The target is dUTP diphosphatase, possibly a single domain of it.

Target sequence: MKLYIKPLSDIARQYYADHGHFHAGDAGLDLFVLEDQTFEAGETRALHLGIQCEPEDGRAYLLMPRSSISRTPLRMANSIGLIDGGYRGEIIAVCDNIKGAPYTVHQGDRLFQLVGLDGSSIEYELRDELSATTRGGGGFGSTGLPGTPRGSAQSQGR

Starting binder sequence: GREENIKLLTEFIAKKFDMDKKEARRVVEILFDELEKEGGQISILKGNYEDKEEAKKHFRKILKENQ

Co-folded model of the target and the binder:
Amino acid sequence: MKLYIKPLSDIARQYYADHGHFHAGDAGLDLFVLEDQTFEAGETRALHLGIQCEPEDGRAYLLMPRSSISRTPLRMANSIGLIDGGYRGEIIAVCDNIKGAPYTVHQGDRLFQLVGLDGSSIEYELRDELSATTRGGGGFGSTGLPGTPRGSAQSQGR
Amino acid sequence: GREENIKLLTEFIAKKFDMDKKEARRVVEILFDELEKEGGQISILKGNYEDKEEAKKHFRKILKENQ
Repeated sequence: MKLYIKPLSDIARQYYADHGHFHAGDAGLDLFVLEDQTFEAGETRALHLGIQCEPEDGRAYLLMPRSSISRTPLRMANSIGLIDGGYRGEIIAVCDNIKGAPYTVHQGDRLFQLVGLDGSSIEYELRDELSATTRGGGGFGSTGLPGTPRGSAQSQGR
Repeated sequence: GREENIKLLTEFIAKKFDMDKKEARRVVEILFDELEKEGGQISILKGNYEDKEEAKKHFRKILKENQ
């Protein structure tokens, strides 16, 4: 699966331009923490991953933690996310800090990955812009506010 | 399209969680119905996804709630 990635900052662009050919882990495209972000003890909040994505073929894809997350007190509140092929919002991971002390993820940490629907790896190409954000029917945020996913699209599965 | 997406994710879920393929397909159909309705991003699992028995309990709860 091929994914077009719009980095939302110069630092994001640098990390994904220099991602290189590293493909460690099970079968995913590793995502970077792009700035230090602190989770208070017991806090649940969005971890911002600083990119927007467009699948070349419009296929849905997965957001998953990497095994490295087990060395942190963070857990995805949604252990596996399913992302619509039309989603153009910022990729975020809603995380719980499950321990009794503050924890800071640091720029460069690789805690999450994007994975194809069959569990296969994702090839990517950087873009300055993604395809139209003003399509009729509104499948994603029309405001252009990064990190504000559409309503129940970020709801916890039941 | 949708049928190919359902087949791919069904195979992934069935293999990853050691789940019956017919059950996995029913779960995946429900998840894609939810995704089409909500758009954007949805959760398909809560908790530690490395615990296959916990994951299967979660998926069976989804099936029960959507009958």

Every structure and every verdict on binding here comes from prediction, not measurement.

Round 1 changes isoleucine 44 to valine in the binder's strand, and the predicted hold on the target is about unchanged. Both residues form a backbone hydrogen bond with target Ile80 and rest against Ile80 and Leu82, so the smaller branched side chain seems to suffice. Ile44 stays.

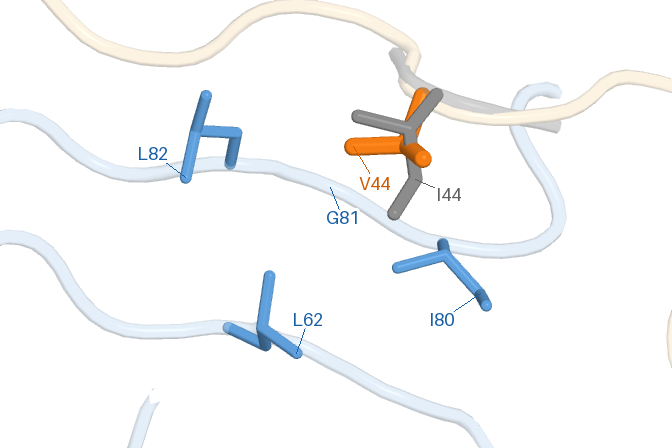
Isoleucine 44 to valine beside target Ile80 and Leu82, with the old side chain gray, the new one orange and target residues blue. In every panel, a dashed line is a polar contact in that particular model; only those that persist from model to model count as bonds in the text.

Round 2 changes glutamine 41 to valine, isoleucine 42 to leucine and leucine 45 to lysine, all in the strand. The set falls far short of the best design so far in predicted binding. The original residues meet target Ile83, Leu82 and Ser79 respectively, but the variant has no reliable placement, so the cause is unclear.

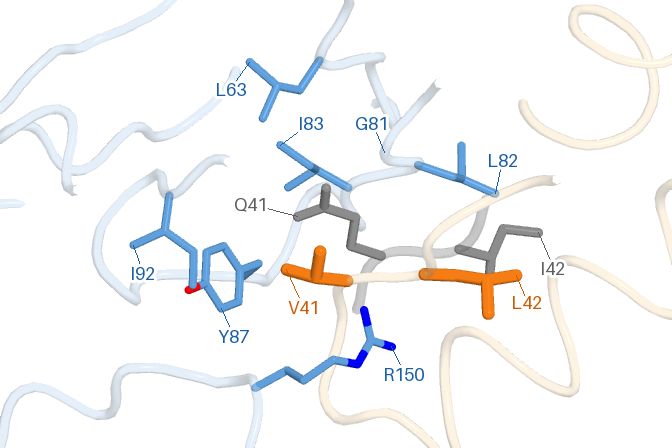
Glutamine 41 to valine and isoleucine 42 to leucine near target Leu82 and Ile83.

In round 3, leucine 45 to histidine and, in the following loop, tyrosine 49 to phenylalanine make for a worse predicted binder. His45 still touches target Ser79 but loses the backbone hydrogen bond. Phe49 keeps target Met64 and Ile80 but, lacking a hydroxyl, gives up the hydrogen bond to the Pro65 backbone. Either loss could matter.

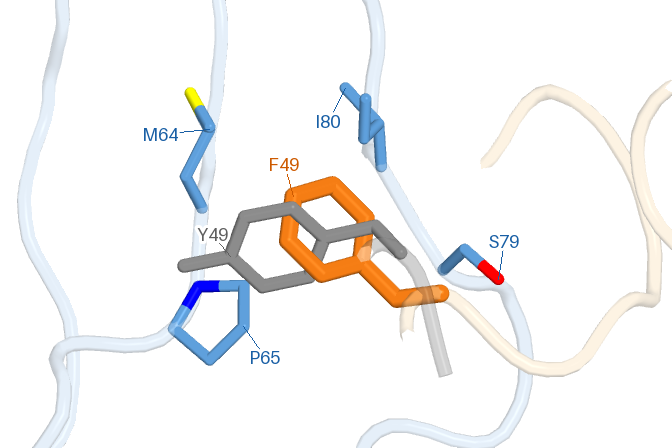
Tyrosine 49 to phenylalanine with target Met64, Pro65, Ser79 and Ile80.

Given asparagine 5 to methionine, leucine 35 to histidine and glycine 47 to leucine in round 4, the binder is expected to bind far worse. Originally, Asn5 in the first helix meets target Leu117, Leu35 in the second meets Leu82 and Asp84, and loop residue Gly47 hydrogen-bonds to Ser79. The variant's position is too uncertain to show what replaces these contacts.

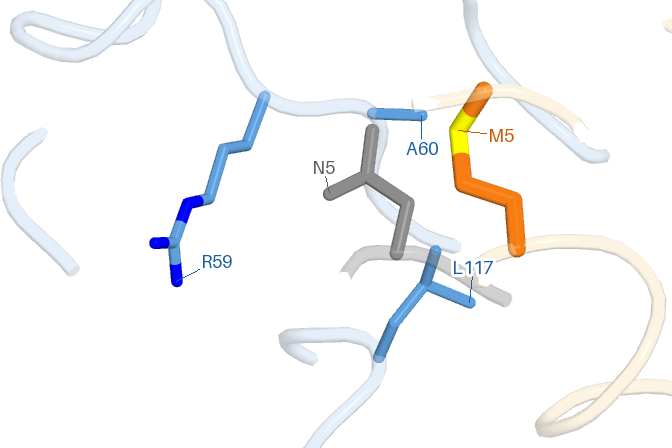
Asparagine 5 to methionine near target Arg59, Ala60 and Leu117.

In round 5, with isoleucine 42 to arginine and tyrosine 49 to phenylalanine, the predicted hold is weaker. Ile42 lies against target Leu82 and pairs with its backbone, whereas Arg42 only grazes it. Phe49 loses target Met64 and Pro65, and the binder shifts. A charged side chain plausibly suits Leu82 poorly, though it is not tested alone.

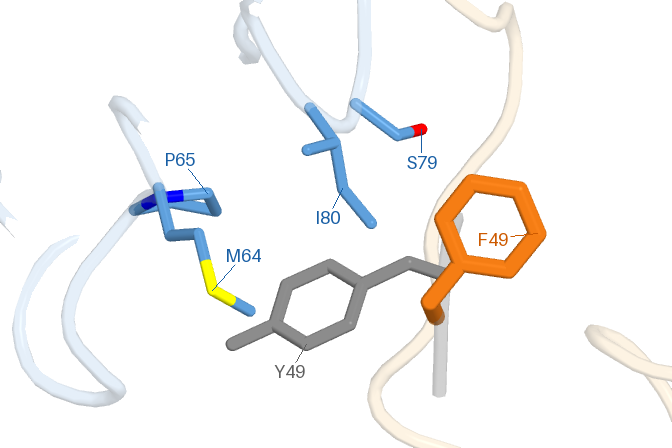
Tyrosine 49 to phenylalanine beside target Met64, Pro65, Ser79 and Ile80.

Round 6, glycine 39 to leucine with tyrosine 49 to phenylalanine, underperforms the best design so far in the prediction. Position 39, in the loop before the strand, hardly reaches the target either way, and Phe49 only brushes target Ser79. Each design with Phe49 has fared worse, which casts suspicion on it without isolating it.

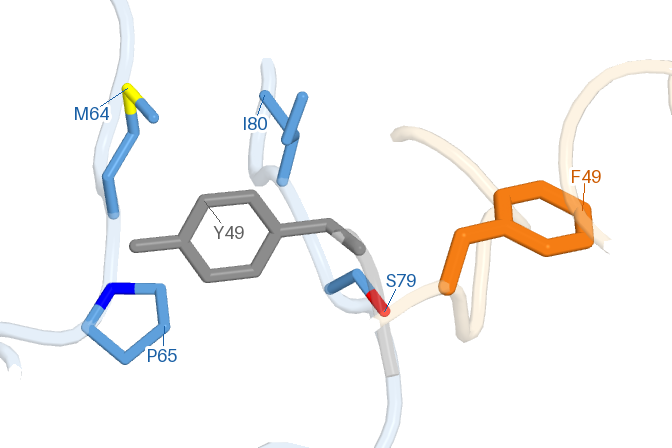
Tyrosine 49 to phenylalanine near target Ser79 and Ile80.

In round 7, glutamine 41 to tyrosine, isoleucine 42 to tyrosine and lysine 52 to phenylalanine make for a far worse predicted binder. Lys52, in the third helix, has no lasting target contact to lose. The tyrosines may crowd the strand against target Leu82 and Ile83, but no dependable structure emerges to confirm this.

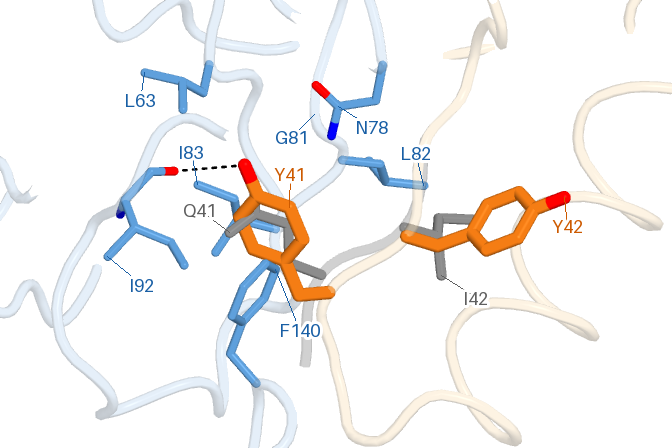
Glutamine 41 to tyrosine and isoleucine 42 to tyrosine near target Leu82 and Ile83.

Given only leucine 9 to asparagine in round 8, the binder is expected to bind far worse. Leu9 reaches from the first helix into a hydrophobic patch of target Leu62, Leu82 and Leu117. The variant finds no convincing placement, probably because a polar amide is costly to bury among leucines.

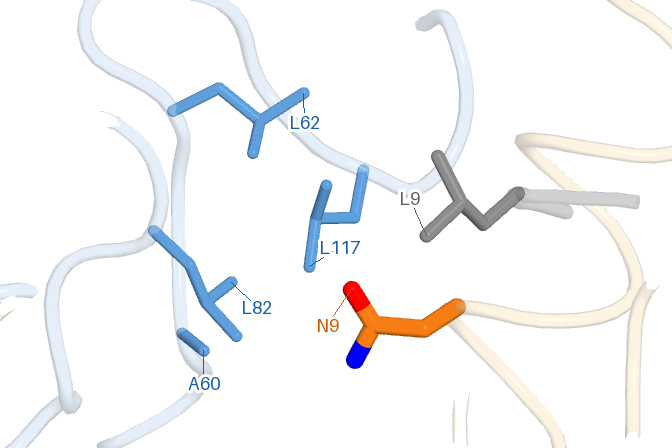
Leucine 9 to asparagine among target Leu62, Leu82 and Leu117.

Round 9 changes glutamate 4 to serine, phenylalanine 32 to threonine and glutamate 65 to methionine, one in each helix, and the predicted hold is weaker. Ser4 loses the salt bridge to target Arg59, Thr32 no longer reaches Ala60 and Leu82, and the binder shifts. Position 65 stays clear of the target, so the other edits are likelier causes.

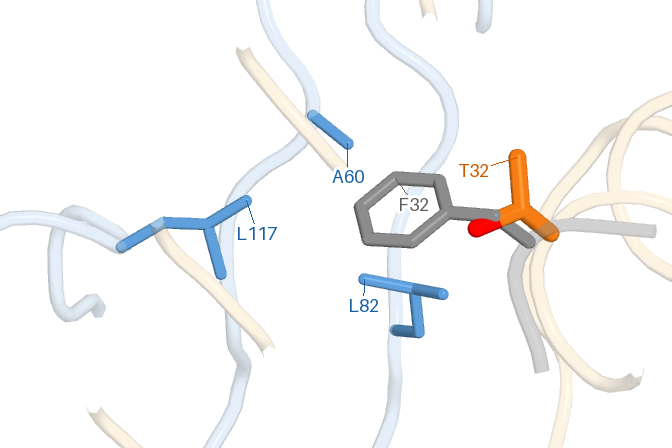
Phenylalanine 32 to threonine near target Ala60, Leu82 and Leu117.

Round 10, asparagine 5 to aspartate with glutamine 41 to methionine, outperforms the best design so far in predicted binding, and both edits carry forward. Asp5 keeps target Leu117 while adding a salt bridge to Arg59 and a hydrogen bond to the Ala60 backbone. Met41 keeps target Ile83 and also reaches Tyr87. Charge pairing and wider nonpolar contact could both help.

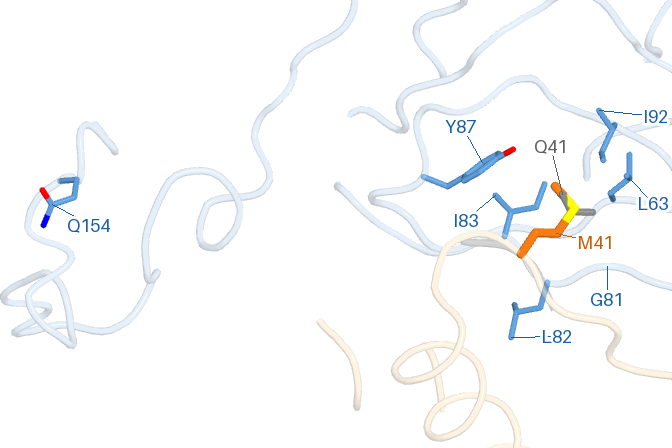
Glutamine 41 to methionine beside target Ile83 and Tyr87.

In round 11, glycine 40 to asparagine and leucine 45 to lysine make for a far worse predicted binder. Asn40, just before the strand, keeps the backbone bond to target Asp84 and adds contact with Tyr87. Lys45 loses its backbone pairing with target Ser79. Lys45 also featured in round 2, making it a suspect, though losing glycine's flexibility may hurt too.

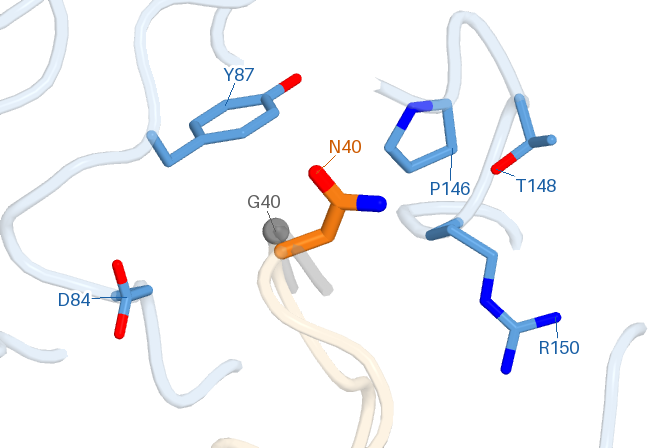
Glycine 40 to asparagine near target Asp84 and Tyr87.

Given aspartate 5 to asparagine, phenylalanine 12 to histidine and phenylalanine 17 to lysine in round 12, the binder is expected to bind worse. These first-helix edits remove the Asp5 bonds to target Arg59 and Ala60, the Phe12 contacts with Leu62 and Met64, and a faint Phe17 contact with Ile80. Charged and hydrophobic contacts go together, so their shares are unknown.

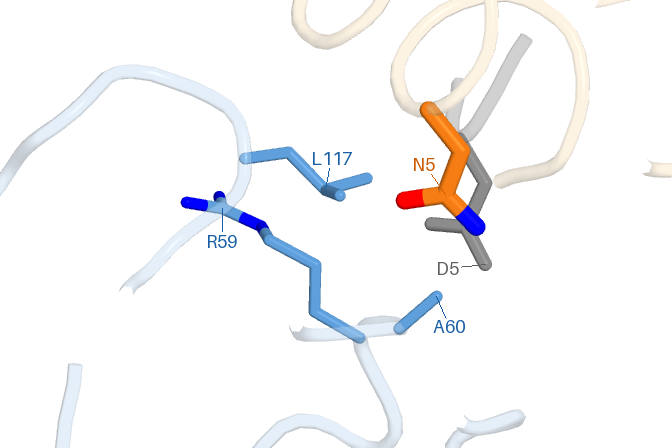
Aspartate 5 to asparagine with target Arg59, Ala60 and Leu117.

In round 13, with serine 43 to proline, the predicted hold is about unchanged. Both residues lie against target Asn78. Proline lacks a backbone NH, but the neighboring binder residues 42 and 44 do the strand pairing, which may explain the tolerance. Ser43 stays.

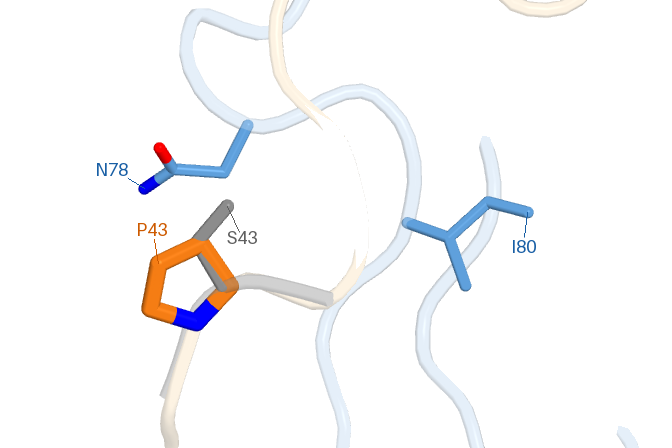
Serine 43 to proline near target Asn78 and Ile80.

Round 14, leucine 35 to histidine alone, falls far below the best design so far in predicted binding. Leu35 covers target Leu82 and Asp84, whereas His35 only skims Asp84, and binder Leu9 also loses Leu82. The polar ring seems to disrupt this hydrophobic cluster, which could also account for round 4.

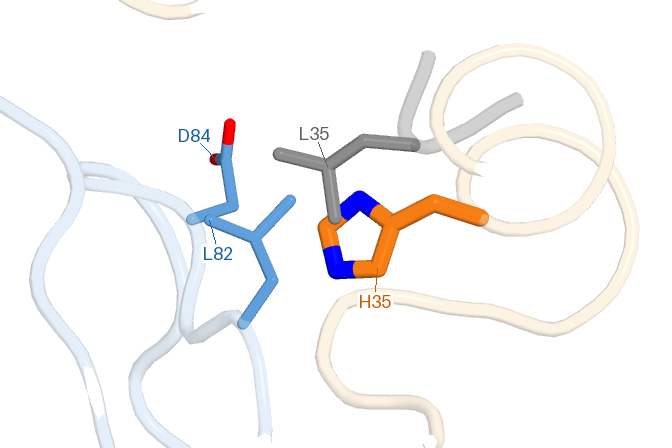
Leucine 35 to histidine beside target Leu82 and Asp84.

In round 15, phenylalanine 32 to tyrosine and leucine 35 to phenylalanine make for a worse predicted binder. Tyr32 keeps target Leu82 but loses Ala60, while Phe35 adds Ile83, and binder Asp5 sits less closely against Arg59. The contacts give no clear explanation, though the second helix may fit poorly with larger side chains.

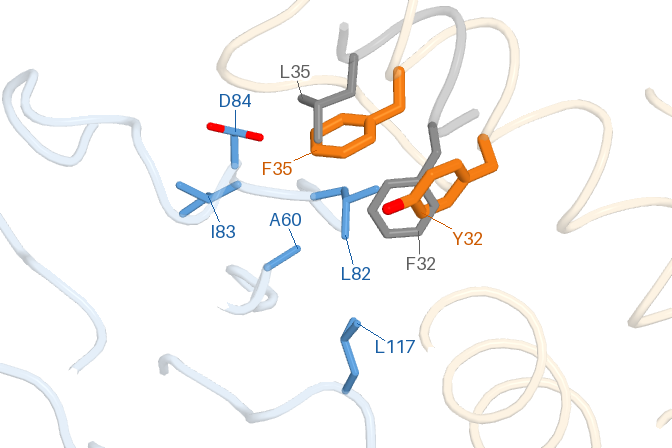
Phenylalanine 32 to tyrosine and leucine 35 to phenylalanine near target Ala60, Leu82, Ile83 and Asp84.

Given leucine 31 to tryptophan and methionine 41 to glutamine in round 16, the binder is expected to bind about as well, and neither edit is kept. Position 31, in the second helix, only grazes target Leu82 either way. Gln41 trades target Tyr87 for a hydrogen bond to the Ile92 backbone. This hints that Asp5 mattered more in round 10, unless Trp31 masks a loss.

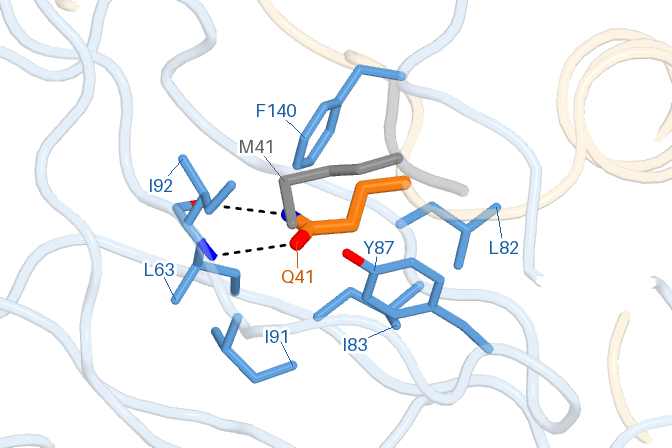
Methionine 41 to glutamine near target Ile83, Tyr87 and Ile92.

In round 17, with tyrosine 49 to asparagine, the predicted hold is stronger, and the edit carries forward. Asn49 gives up target Met64 and Pro65, keeps Ser79 and Ile80, and hydrogen-bonds to the Ser79 backbone. The backbone of binder Leu45 also gains a bond to Ser79. Hydrogen bonding, which a phenylalanine side chain cannot offer, seems more valuable here than a ring.

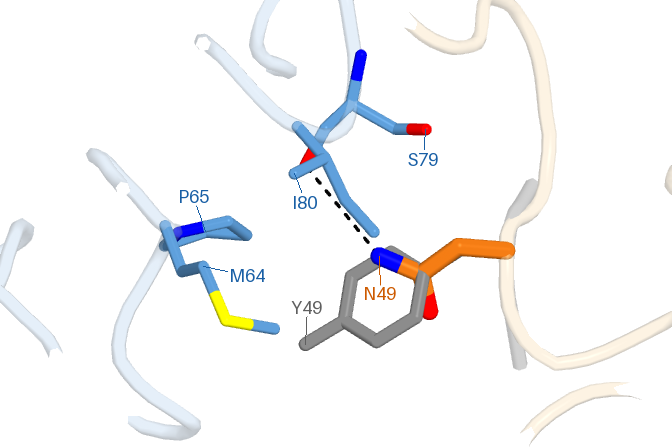
Tyrosine 49 to asparagine with target Met64, Pro65, Ser79 and Ile80.

Round 18 changes leucine 31 to histidine, leucine 45 to histidine and glutamate 50 to aspartate. The set outperforms the best design so far in predicted binding and is kept. His31 barely reaches target Leu82, and loop residue Asp50 makes no lasting contact. His45 retains the backbone bonds to target Ser79, adds a side-chain bond to it, and both pairs with and leans on Ile80. It is the likeliest contributor but is not isolated, and its different showing in round 3 may reflect having Phe49 nearby.

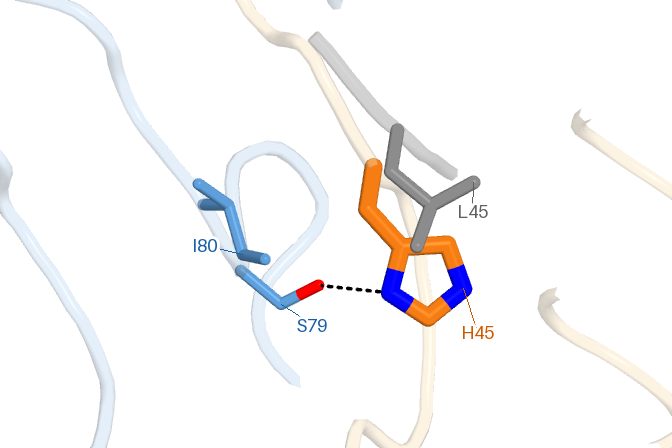
Leucine 45 to histidine beside target Ser79 and Ile80.

The round 18 design is the best overall, with a confidently modelled interface and far better predicted binding than the start. It carries Asp5, His31, Met41, His45, Asn49 and Asp50.

Final binder sequence: GREEDIKLLTEFIAKKFDMDKKEARRVVEIHFDELEKEGGMISIHKGNNDDKEEAKKHFRKILKENQ

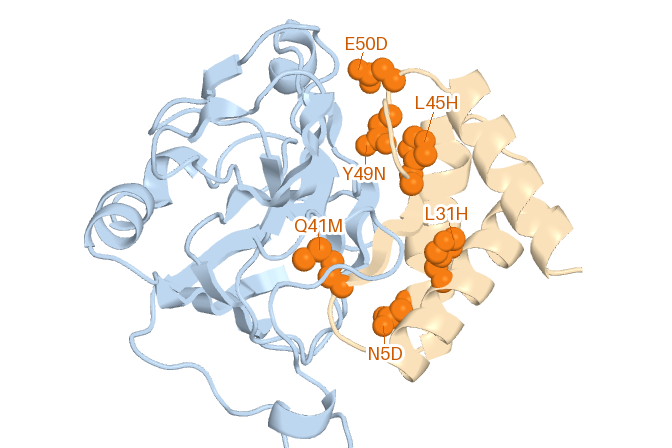
The final complex, with the target pale blue, the binder pale orange and side chains that differ from the start as orange spheres.

The predictions favor a binder whose backbone, from Gly40 to position 45, pairs with the target between Ser79 and Asp84, backed by hydrophobic side chains over target Leu62, Ile80, Leu82 and Leu117. Leucine at binder positions 9 and 35 has the clearest support, along with Phe12, Phe32, Ile42 and isoleucine or valine at 44. Around this core, they favor aspartate at 5 facing target Arg59, and hydrogen-bonding side chains beside target Ser79: asparagine at 49 and probably histidine at 45. Binder positions 31 and 43 appear tolerant, and 41 accepts methionine or glutamine.

They disfavor Asn9 and His35 most clearly. On the weaker evidence of combined edits, they also disfavor Lys45, Phe49, arginine or tyrosine at 42, and enlarging positions 32 and 35 together.